# Reading a nanobody interface on a Myb/SANT-like protein

Glu75 is the odd one out on this surface: the only acidic side chain in a site crowded with arginines and lysines. Around it lie Arg44, Arg47, Lys71, Arg78, Arg82 and Arg86, while Leu33, Leu51 and Ile74 offer a greasy patch and a loop presents Trp34, Val36, Met40 and Tyr41. A binder here has to satisfy both characters at once.

The target is the putative alcohol dehydrogenase transcription factor Myb/SANT-like-containing protein 1 from Pleocyemata, possibly one domain of it. The binder is a nanobody. Every structure and every outcome below is computed; nothing has been measured.

Target sequence: MSVPPSATDQGNVHWSREETMVLIELYRQHPCLWNVKVDMYRDRDKRAAALRQITEDMNRSGTTVTTSDVKRKIESLRNQHRRELRKMQK

Starting nanobody: EVQLVESGGGLVQPGGSLRLSCAASGGDTGFHYAGWFRQAPGKEREFVAAINWDGDQIAYADSVKGRFTISADNSKNTAYLQMNSLKPEDTAVYYCAKQNPDFDYDWGQGTLVTVSS

Modelled complex:
């Protein structure tokens, strides 16, 4: 059973664990978004197309998200991941 | 809107060292991905070093491997480039870049590094 957005999610979508895992896998399939060895710094169109493709794929899997929702969730996951890695560096 | 300010450039003799800083302010200041690029006179801007949100994914251009070290301190919203064993071909304007939440890049205005005897 899906849970409707809470009052704190005014315009934001809630991500289930399953939806989050699907997003992570889709994100990994687009190296232009995360791999520093790919020449992605100069190709804005390729990054934009990757984000649109992720959004389409999420929605094919039964989720209802926009590209803005996808960007926001990826940003949140990257922040969480970076905090864990900083602990290991210190 | 985020602002990136580079500092630490200057004139140094071959074999010398410099440490560049890139301080972020005024917007999303977290370092999800930080990079350094450089542009020598009459040449295109080229990649120097980057660190991504995986934390242990660091890349260097072959020309600087073993001499330059990239790091970041998110508590200070600052990225660093330690440059050792500098050569005249390292002379360039050095730019930092930071990926923003729209997966585009914000750039600093650059800091000049001149390596000359």
């Amino acid at each position: 059973m899906s849970v409707p957005p809470s009052a704190t999610d005014q315009g934001n979508v809630h991500w289930s664990r399953e939806e989050t895992m699907v997003l992570i896998e889709l994100y990994r399939q687009h190296p232009c978004l995360w791999n520093v060895k790919v020449d992605m710094y100069r190709d804005r169109d390729k990054r934009a197309a990757a984000l649109r493709q992720i959004t389409e794929d999420m929605n094919r899997s039964g989720t209802t998200v926009t590209t803005s929702d996808v960007k926001r969730k990826i940003e949140s996951l990257r922040n969480q991941h970076r905090r864990e890695l900083r602990k290991m560096q210190k | 809107e985020v602002q990136l300010v580079e500092s630490g450039g200057g004139l140094v003799q071959p074999g010398g060292s410099l440490r560049l800083s890139c301080a972020a302010s005024g917007g999303d200041t977290g370092f999800h991905y930080a990079g350094w690029f450089r542009q020598a006179p009459g040449k295109e801007r080229e990649f120097v070093a980057a660190i991504n949100w995986d934390g242990d994914q660091i890349a260097y251009a072959d020309s600087v491997k073993g001499r330059f070290t990239i790091s970041a301190d998110n508590s200070k919203n600052t990225a660093y480039l330690q440059m050792n064993s500098l050569k005249p071909e390292d002379t360039a304007v050095y730019y930092c870049a930071k990926q923003n939440p729209d997966f585009d890049y914000d750039w600093g205005q650059g800091t000049l590094v001149t390596v000359s005897s």

Numbering runs sequentially along each chain, so it doesn't follow antibody schemes. In the starting model, the binder's Phe103, in CDR3, sits against target Leu33, Leu51, Lys71, Ile74 and Arg78. Its neighbors Asp102 and Asp104 form salt bridges, the first with Lys71, the second with Arg44 and Arg47. CDR1 lies near Glu75 and Asn79, and CDR2 near Val36. Each mutant is compared with the running best, which at first is this starting design.

## G55L

Gly55 sits in CDR2 and makes no steady contact with the target. The swap gives it a sizeable nonpolar side chain.

Predicted binding is improved, and G55L becomes the running best. Leu55 now packs against target Trp34, Leu85, Arg86, Met88 and Gln89, and its backbone hydrogen-bonds to Gln89. Next door, Asp54 gains a salt bridge with Arg82. The likely reason is that a nonpolar side chain covers nonpolar target surface that glycine leaves bare.

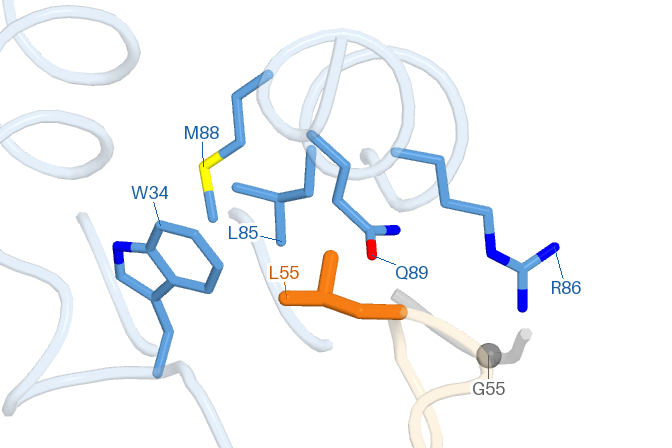
G55L in close-up, with the old side chain gray, the new one orange and target residues Trp34, Leu85, Arg86, Met88 and Gln89 blue. These views use one predicted model apiece and draw its polar contacts as dashes; the text goes by what most predictions agree on, which may be fewer bonds.

## Y105W

Tyr105, in CDR3, packs on target Tyr41 and Arg47. This swap trades one aromatic ring for a larger one.

Predicted binding is essentially unchanged, so the running best stays as it is. Trp105 keeps Tyr41 and picks up Met40, but loses Arg47. One aromatic probably does much the same job as the other here.

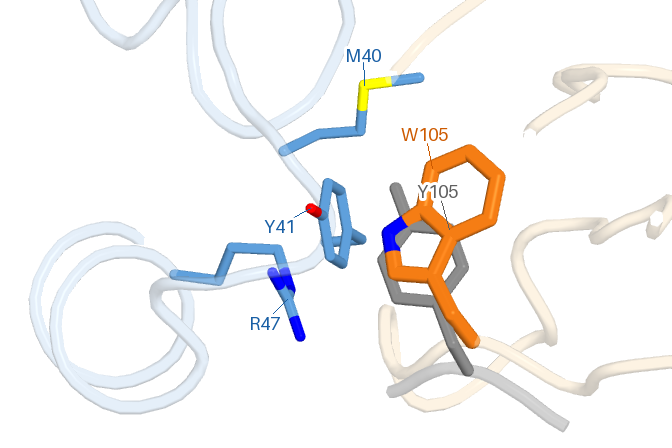
Y105W in close-up, with target residues Met40, Tyr41 and Arg47.

## Q57E

Gln57, in CDR2, is busy: it packs on target Trp34, Asn35, Val36 and Gln89, and its side chain hydrogen-bonds to Gln89 and to the backbone of Val36. The swap to glutamate keeps the size and adds a negative charge.

The mutant scores below the running best, which is retained. Glu57 has no steady target contact in the model, and Leu55 loses its packing on Leu85 and Arg86. A charged group is probably a poor match for these uncharged neighbors.

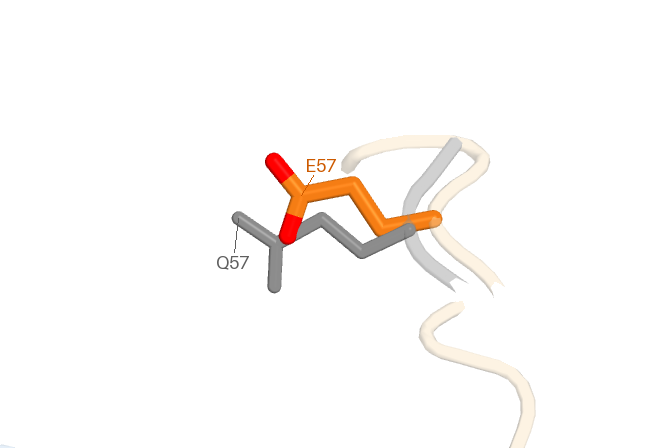
Q57E in close-up, with the old binder laid onto the new pose and no target residue close enough to be drawn.

## F103T

Phe103 packs on target Leu33, Leu51, Lys71, Ile74 and Arg78, and its backbone hydrogen-bonds to Arg47. Threonine is much smaller and partly polar.

Predicted affinity is far lower, and the swap is dropped. The model settles on no trustworthy pose, so there are no new contacts to interpret. Threonine is probably too small and too polar to replace the ring's nonpolar contacts.

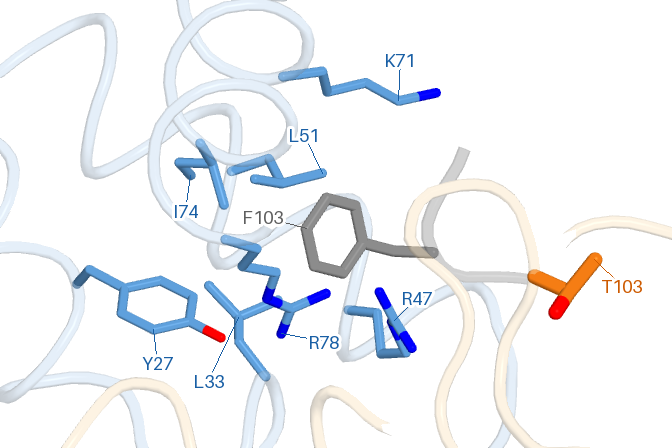
F103T in close-up, with target residues Tyr27, Leu33, Arg47, Leu51, Lys71, Ile74 and Arg78.

## D102M

Asp102, in CDR3, forms a salt bridge with target Lys71. Methionine is longer and uncharged.

This mutant is expected to be a much weaker binder, and the running best stands. Again the pose can't be relied on. The simplest inference is that methionine has no charge with which to pair Lys71.

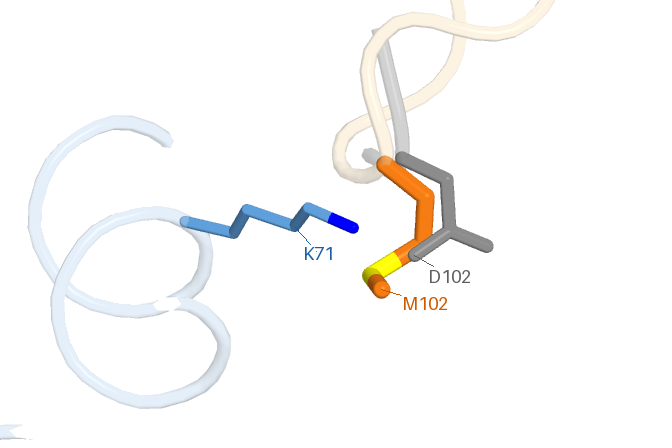
D102M in close-up, with the variant laid onto the earlier design's pose and target residue Lys71 shown.

## Y33E

Tyr33, in CDR1, packs on target Trp34 and Val36. The swap replaces its ring with an acidic side chain.

Predicted affinity is about the same, so nothing is carried forward. Glu33 still packs on Val36 but not on Trp34. Nearby, His32 gains a hydrogen bond to Glu75, while Asp54 loses its packing on Arg82 and Leu55 its packing on Gln89. These gains and losses may roughly cancel.

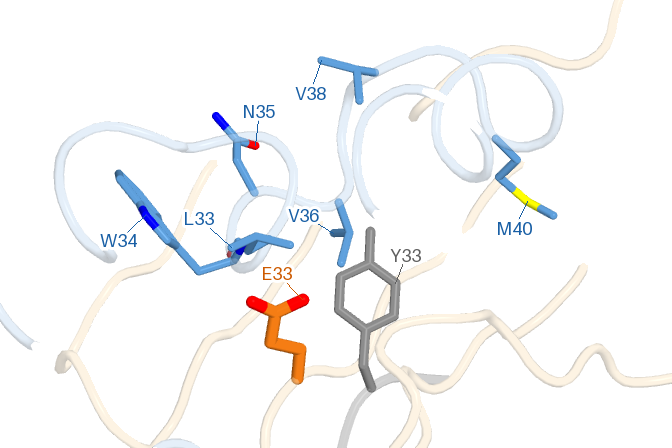
Y33E in close-up, with target residues Leu33, Trp34, Asn35, Val36, Val38 and Met40.

## F103R

Phe103 is changed again, still with its packing on target Leu33, Leu51, Lys71, Ile74 and Arg78 and its backbone bond to Arg47. Arginine is long, but positively charged.

The swap is predicted to be very harmful, and the running best is kept. No dependable pose emerges. Arginine has the bulk that threonine lacks, but its charge is likely unwelcome beside leucines, an isoleucine and the positive Lys71 and Arg78.

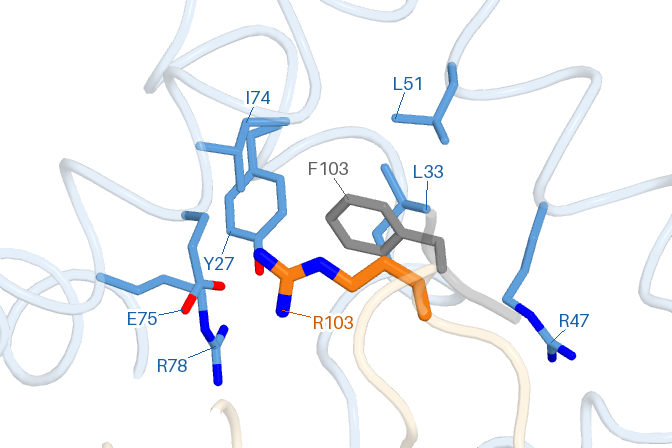
F103R in close-up, with target residues Tyr27, Leu33, Arg47, Leu51, Ile74, Glu75 and Arg78.

## A59F

Ala59, in CDR2, packs on target Val36 and Lys37. Phenylalanine adds a great deal of bulk.

Predicted binding is reduced, and Ala59 stays. Phe59 touches the same two residues, but the neighborhood suffers: Asp54 loses a backbone hydrogen bond to Arg86, Leu55 loses its own to Gln89, and the binder's Lys65 ends up near the like-charged Lys37. The extra bulk probably disturbs the neighboring contacts.

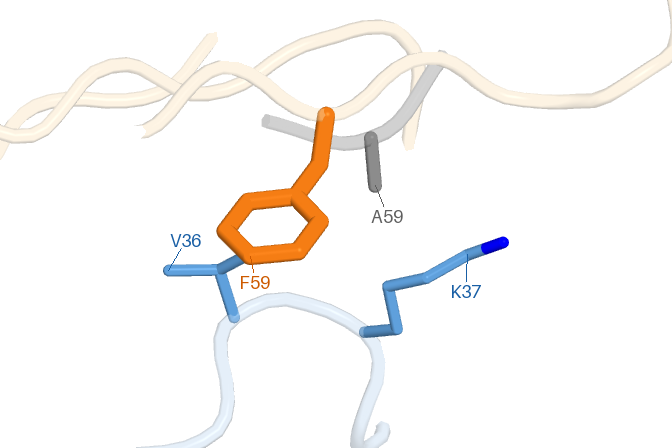
A59F in close-up, with target residues Val36 and Lys37.

## G30R

Gly30, in CDR1, has no steady target contact. The swap introduces a long, positively charged side chain close to a largely positive surface.

The mutant scores above the running best and replaces it, so G55L/G30R is carried forward. Arg30 hydrogen-bonds to target Asn79. His32 gains a hydrogen bond to Glu75, and Trp53 now packs on Arg82, although Asp54 no longer does. Arginine probably helps by offering a polar partner to Asn79 where glycine has no side chain.

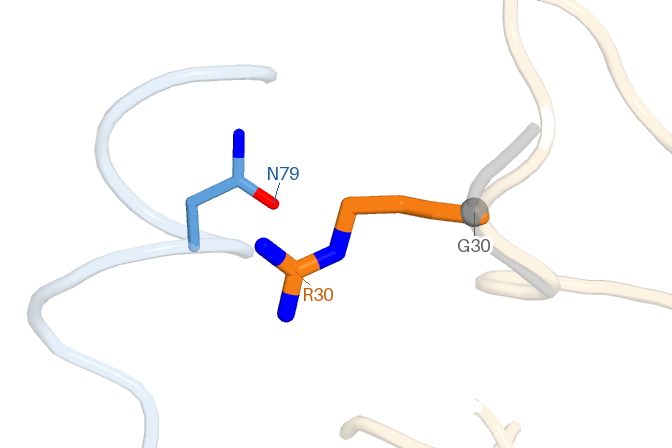
G30R in close-up, with target residue Asn79.

## D28K

Asp28, in CDR1, lies close to target Glu75, negative beside negative. Lysine reverses the charge.

Predicted binding is unchanged, and the running best keeps Asp28. Lys28 finds no steady contact, which may be why removing the like-charge pair brings no visible benefit.

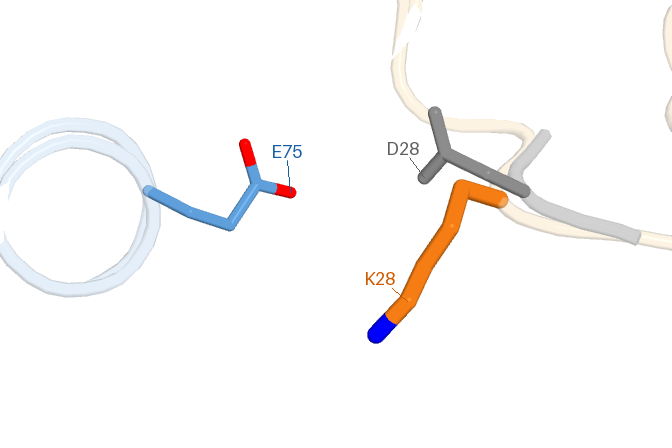
D28K in close-up, with target residue Glu75.

## F103T, with Arg30 in place

The threonine swap is made again, now on G55L/G30R. Phe103 has the same contacts as before: Leu33, Leu51, Lys71, Ile74 and Arg78, plus the backbone bond to Arg47.

Once more the mutant is expected to be a far weaker binder, and it is set aside. No credible pose appears. The added Arg30 doesn't compensate, consistent with threonine being too small and polar for this spot.

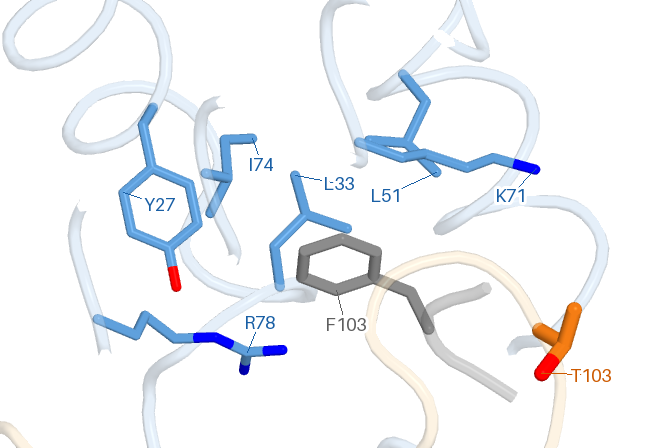
F103T in close-up, with the variant laid onto the earlier design's pose and target residues Tyr27, Leu33, Leu51, Lys71, Ile74 and Arg78.

## Y105R

Tyr105 now packs on target Met40, Tyr41 and Arg47. The swap exchanges an aromatic ring for a positive charge.

Predicted affinity drops steeply, leaving the running best in place. The model offers no reliable pose. Repulsion from Arg47 is a plausible cause, together with loss of the aromatic ring that tryptophan preserved.

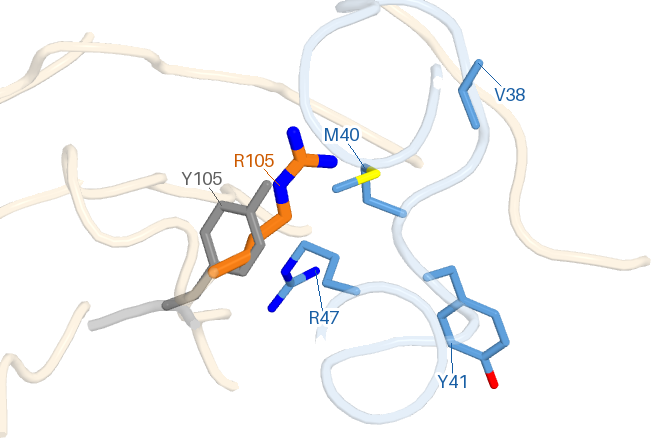
Y105R in close-up, with target residues Val38, Met40, Tyr41 and Arg47.

## F103L

Here Phe103, with its packing on five target residues, gives way to leucine, which is nonpolar but smaller and not aromatic.

Even this milder swap is predicted to be very harmful, and Phe103 remains. Leu103 keeps the backbone bond to Arg47 and packs on Leu51 and Ile74, but loses Leu33, Lys71 and Arg78. The Asp102 salt bridge with Lys71 goes too. Being nonpolar seems not to be enough; the size of the aromatic ring probably matters as well.

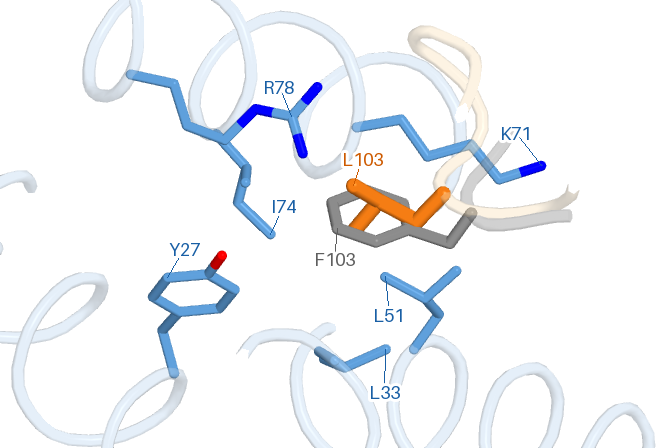
F103L in close-up, with target residues Tyr27, Leu33, Leu51, Lys71, Ile74 and Arg78.

## Y33L

Tyr33 packs on target Val36 and Met40 in the running best. Leucine is smaller and entirely nonpolar.

Predicted binding is improved, and G55L/G30R/Y33L becomes the running best. The binder's Leu33 packs on Trp34, and Gln99 gains a side-chain hydrogen bond to the backbone of the target's own Leu33. Gln57 loses its bond to Gln89. A compact nonpolar side chain may suit Trp34, though the contacts alone don't fully explain the gain.

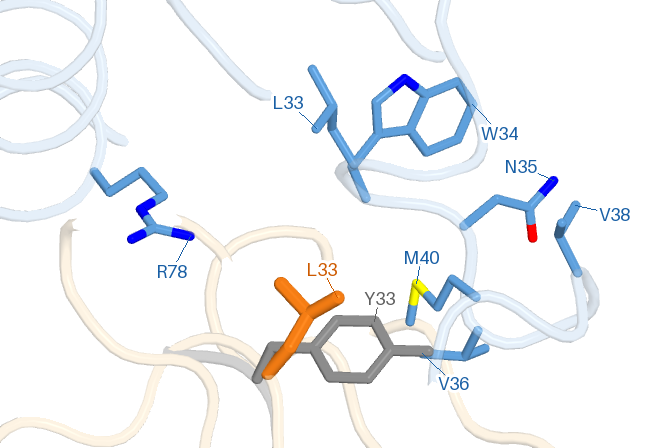
Y33L in close-up, with target residues Leu33, Trp34, Asn35, Val36, Val38, Met40 and Arg78.

## D56G

Asp56, in CDR2, forms a salt bridge with target Arg86. Glycine removes the side chain altogether.

The swap is predicted to be harmless, but offers no reason to replace the running best. Gly56 only grazes Arg86. The lost salt bridge probably contributes little on its own.

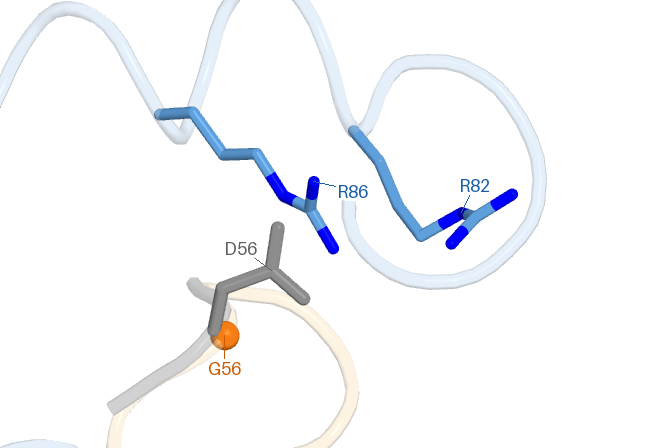
D56G in close-up, with target residues Arg82 and Arg86.

## Q99E

Gln99, in CDR3, hydrogen-bonds through its side chain to target Arg78 and to the backbone of target Leu33. Glutamate adds a negative charge.

The mutant scores level with the running best, which stays. Glu99 forms salt bridges with Arg47 and Arg78 but gives up the Leu33 bond, and Gln57 loses its packing on Trp34 and Val36. New charge pairing may be offset by those losses.

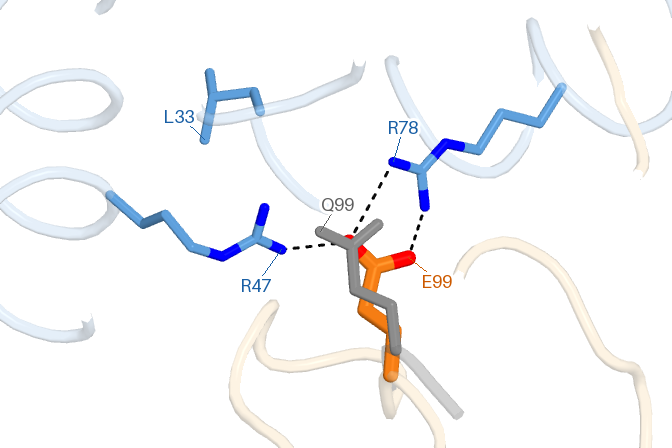
Q99E in close-up, with target residues Leu33, Arg47 and Arg78.

## D104E

Asp104, in CDR3, forms salt bridges with target Arg44 and Arg47. Glutamate keeps the charge on a longer side chain.

Predicted affinity holds steady, and Asp104 is retained. Glu104 has only marginal contact with the two arginines, so the contacts don't explain why nothing is lost.

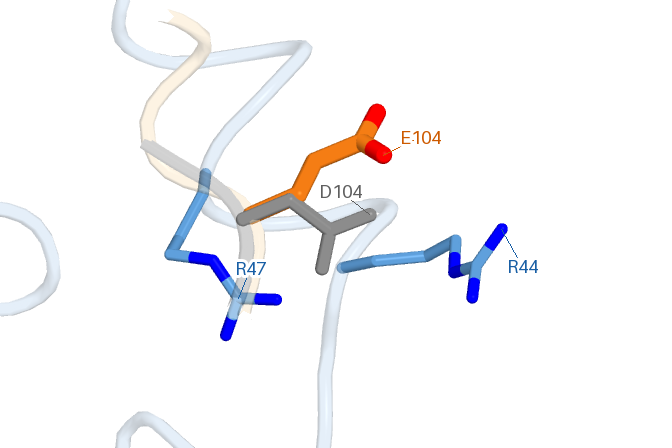
D104E in close-up, with target residues Arg44 and Arg47.

## The final design: G30R/Y33L/G55L

The overall best carries three swaps, and its predicted binding is far better than the starting design's. Confidence in the modelled interface is moderate.

Final nanobody: EVQLVESGGGLVQPGGSLRLSCAASGGDTRFHLAGWFRQAPGKEREFVAAINWDLDQIAYADSVKGRFTISADNSKNTAYLQMNSLKPEDTAVYYCAKQNPDFDYDWGQGTLVTVSS

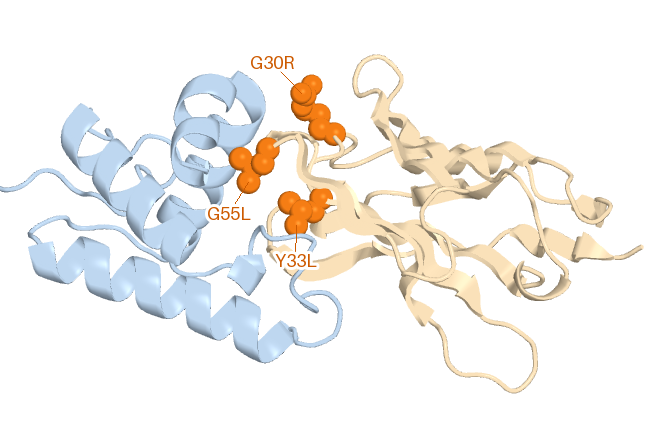
The whole final complex, with the target pale blue, the binder pale orange and the side chains that differ from the start shown as orange spheres.

## What this target wants from a binder

The predictions favor a CDR3 anchored by phenylalanine at 103, set against target Leu33, Leu51 and Ile74. Threonine, arginine and even leucine are all predicted to be very costly there. Beside it, an acid at 102 to pair with Lys71 looks important, though only methionine was tried in its place. Position 105 calls for an aromatic: tyrosine and tryptophan score alike, while arginine, close to Arg47, fares far worse.

In CDR2, the predictions favor a nonpolar side chain at 55, covering Trp34 and Leu85; a neutral amide at 57 rather than an acid; and a small residue at 59. In CDR1, they favor arginine at 30, reaching Asn79, and leucine at 33, against Trp34. Position 33 also tolerates tyrosine or glutamate, at a lower predicted affinity than leucine.

Positive charge is therefore not ruled out on this basic surface, but it needs a suitable partner. Nor does every negative charge earn its place: single swaps at 28, 56, 99 and 104 leave predicted binding about where it was, even when salt bridges are lost or gained. What to avoid, on this evidence, is shrinking or charging the residue at 103, putting a positive charge at 105, and crowding position 59.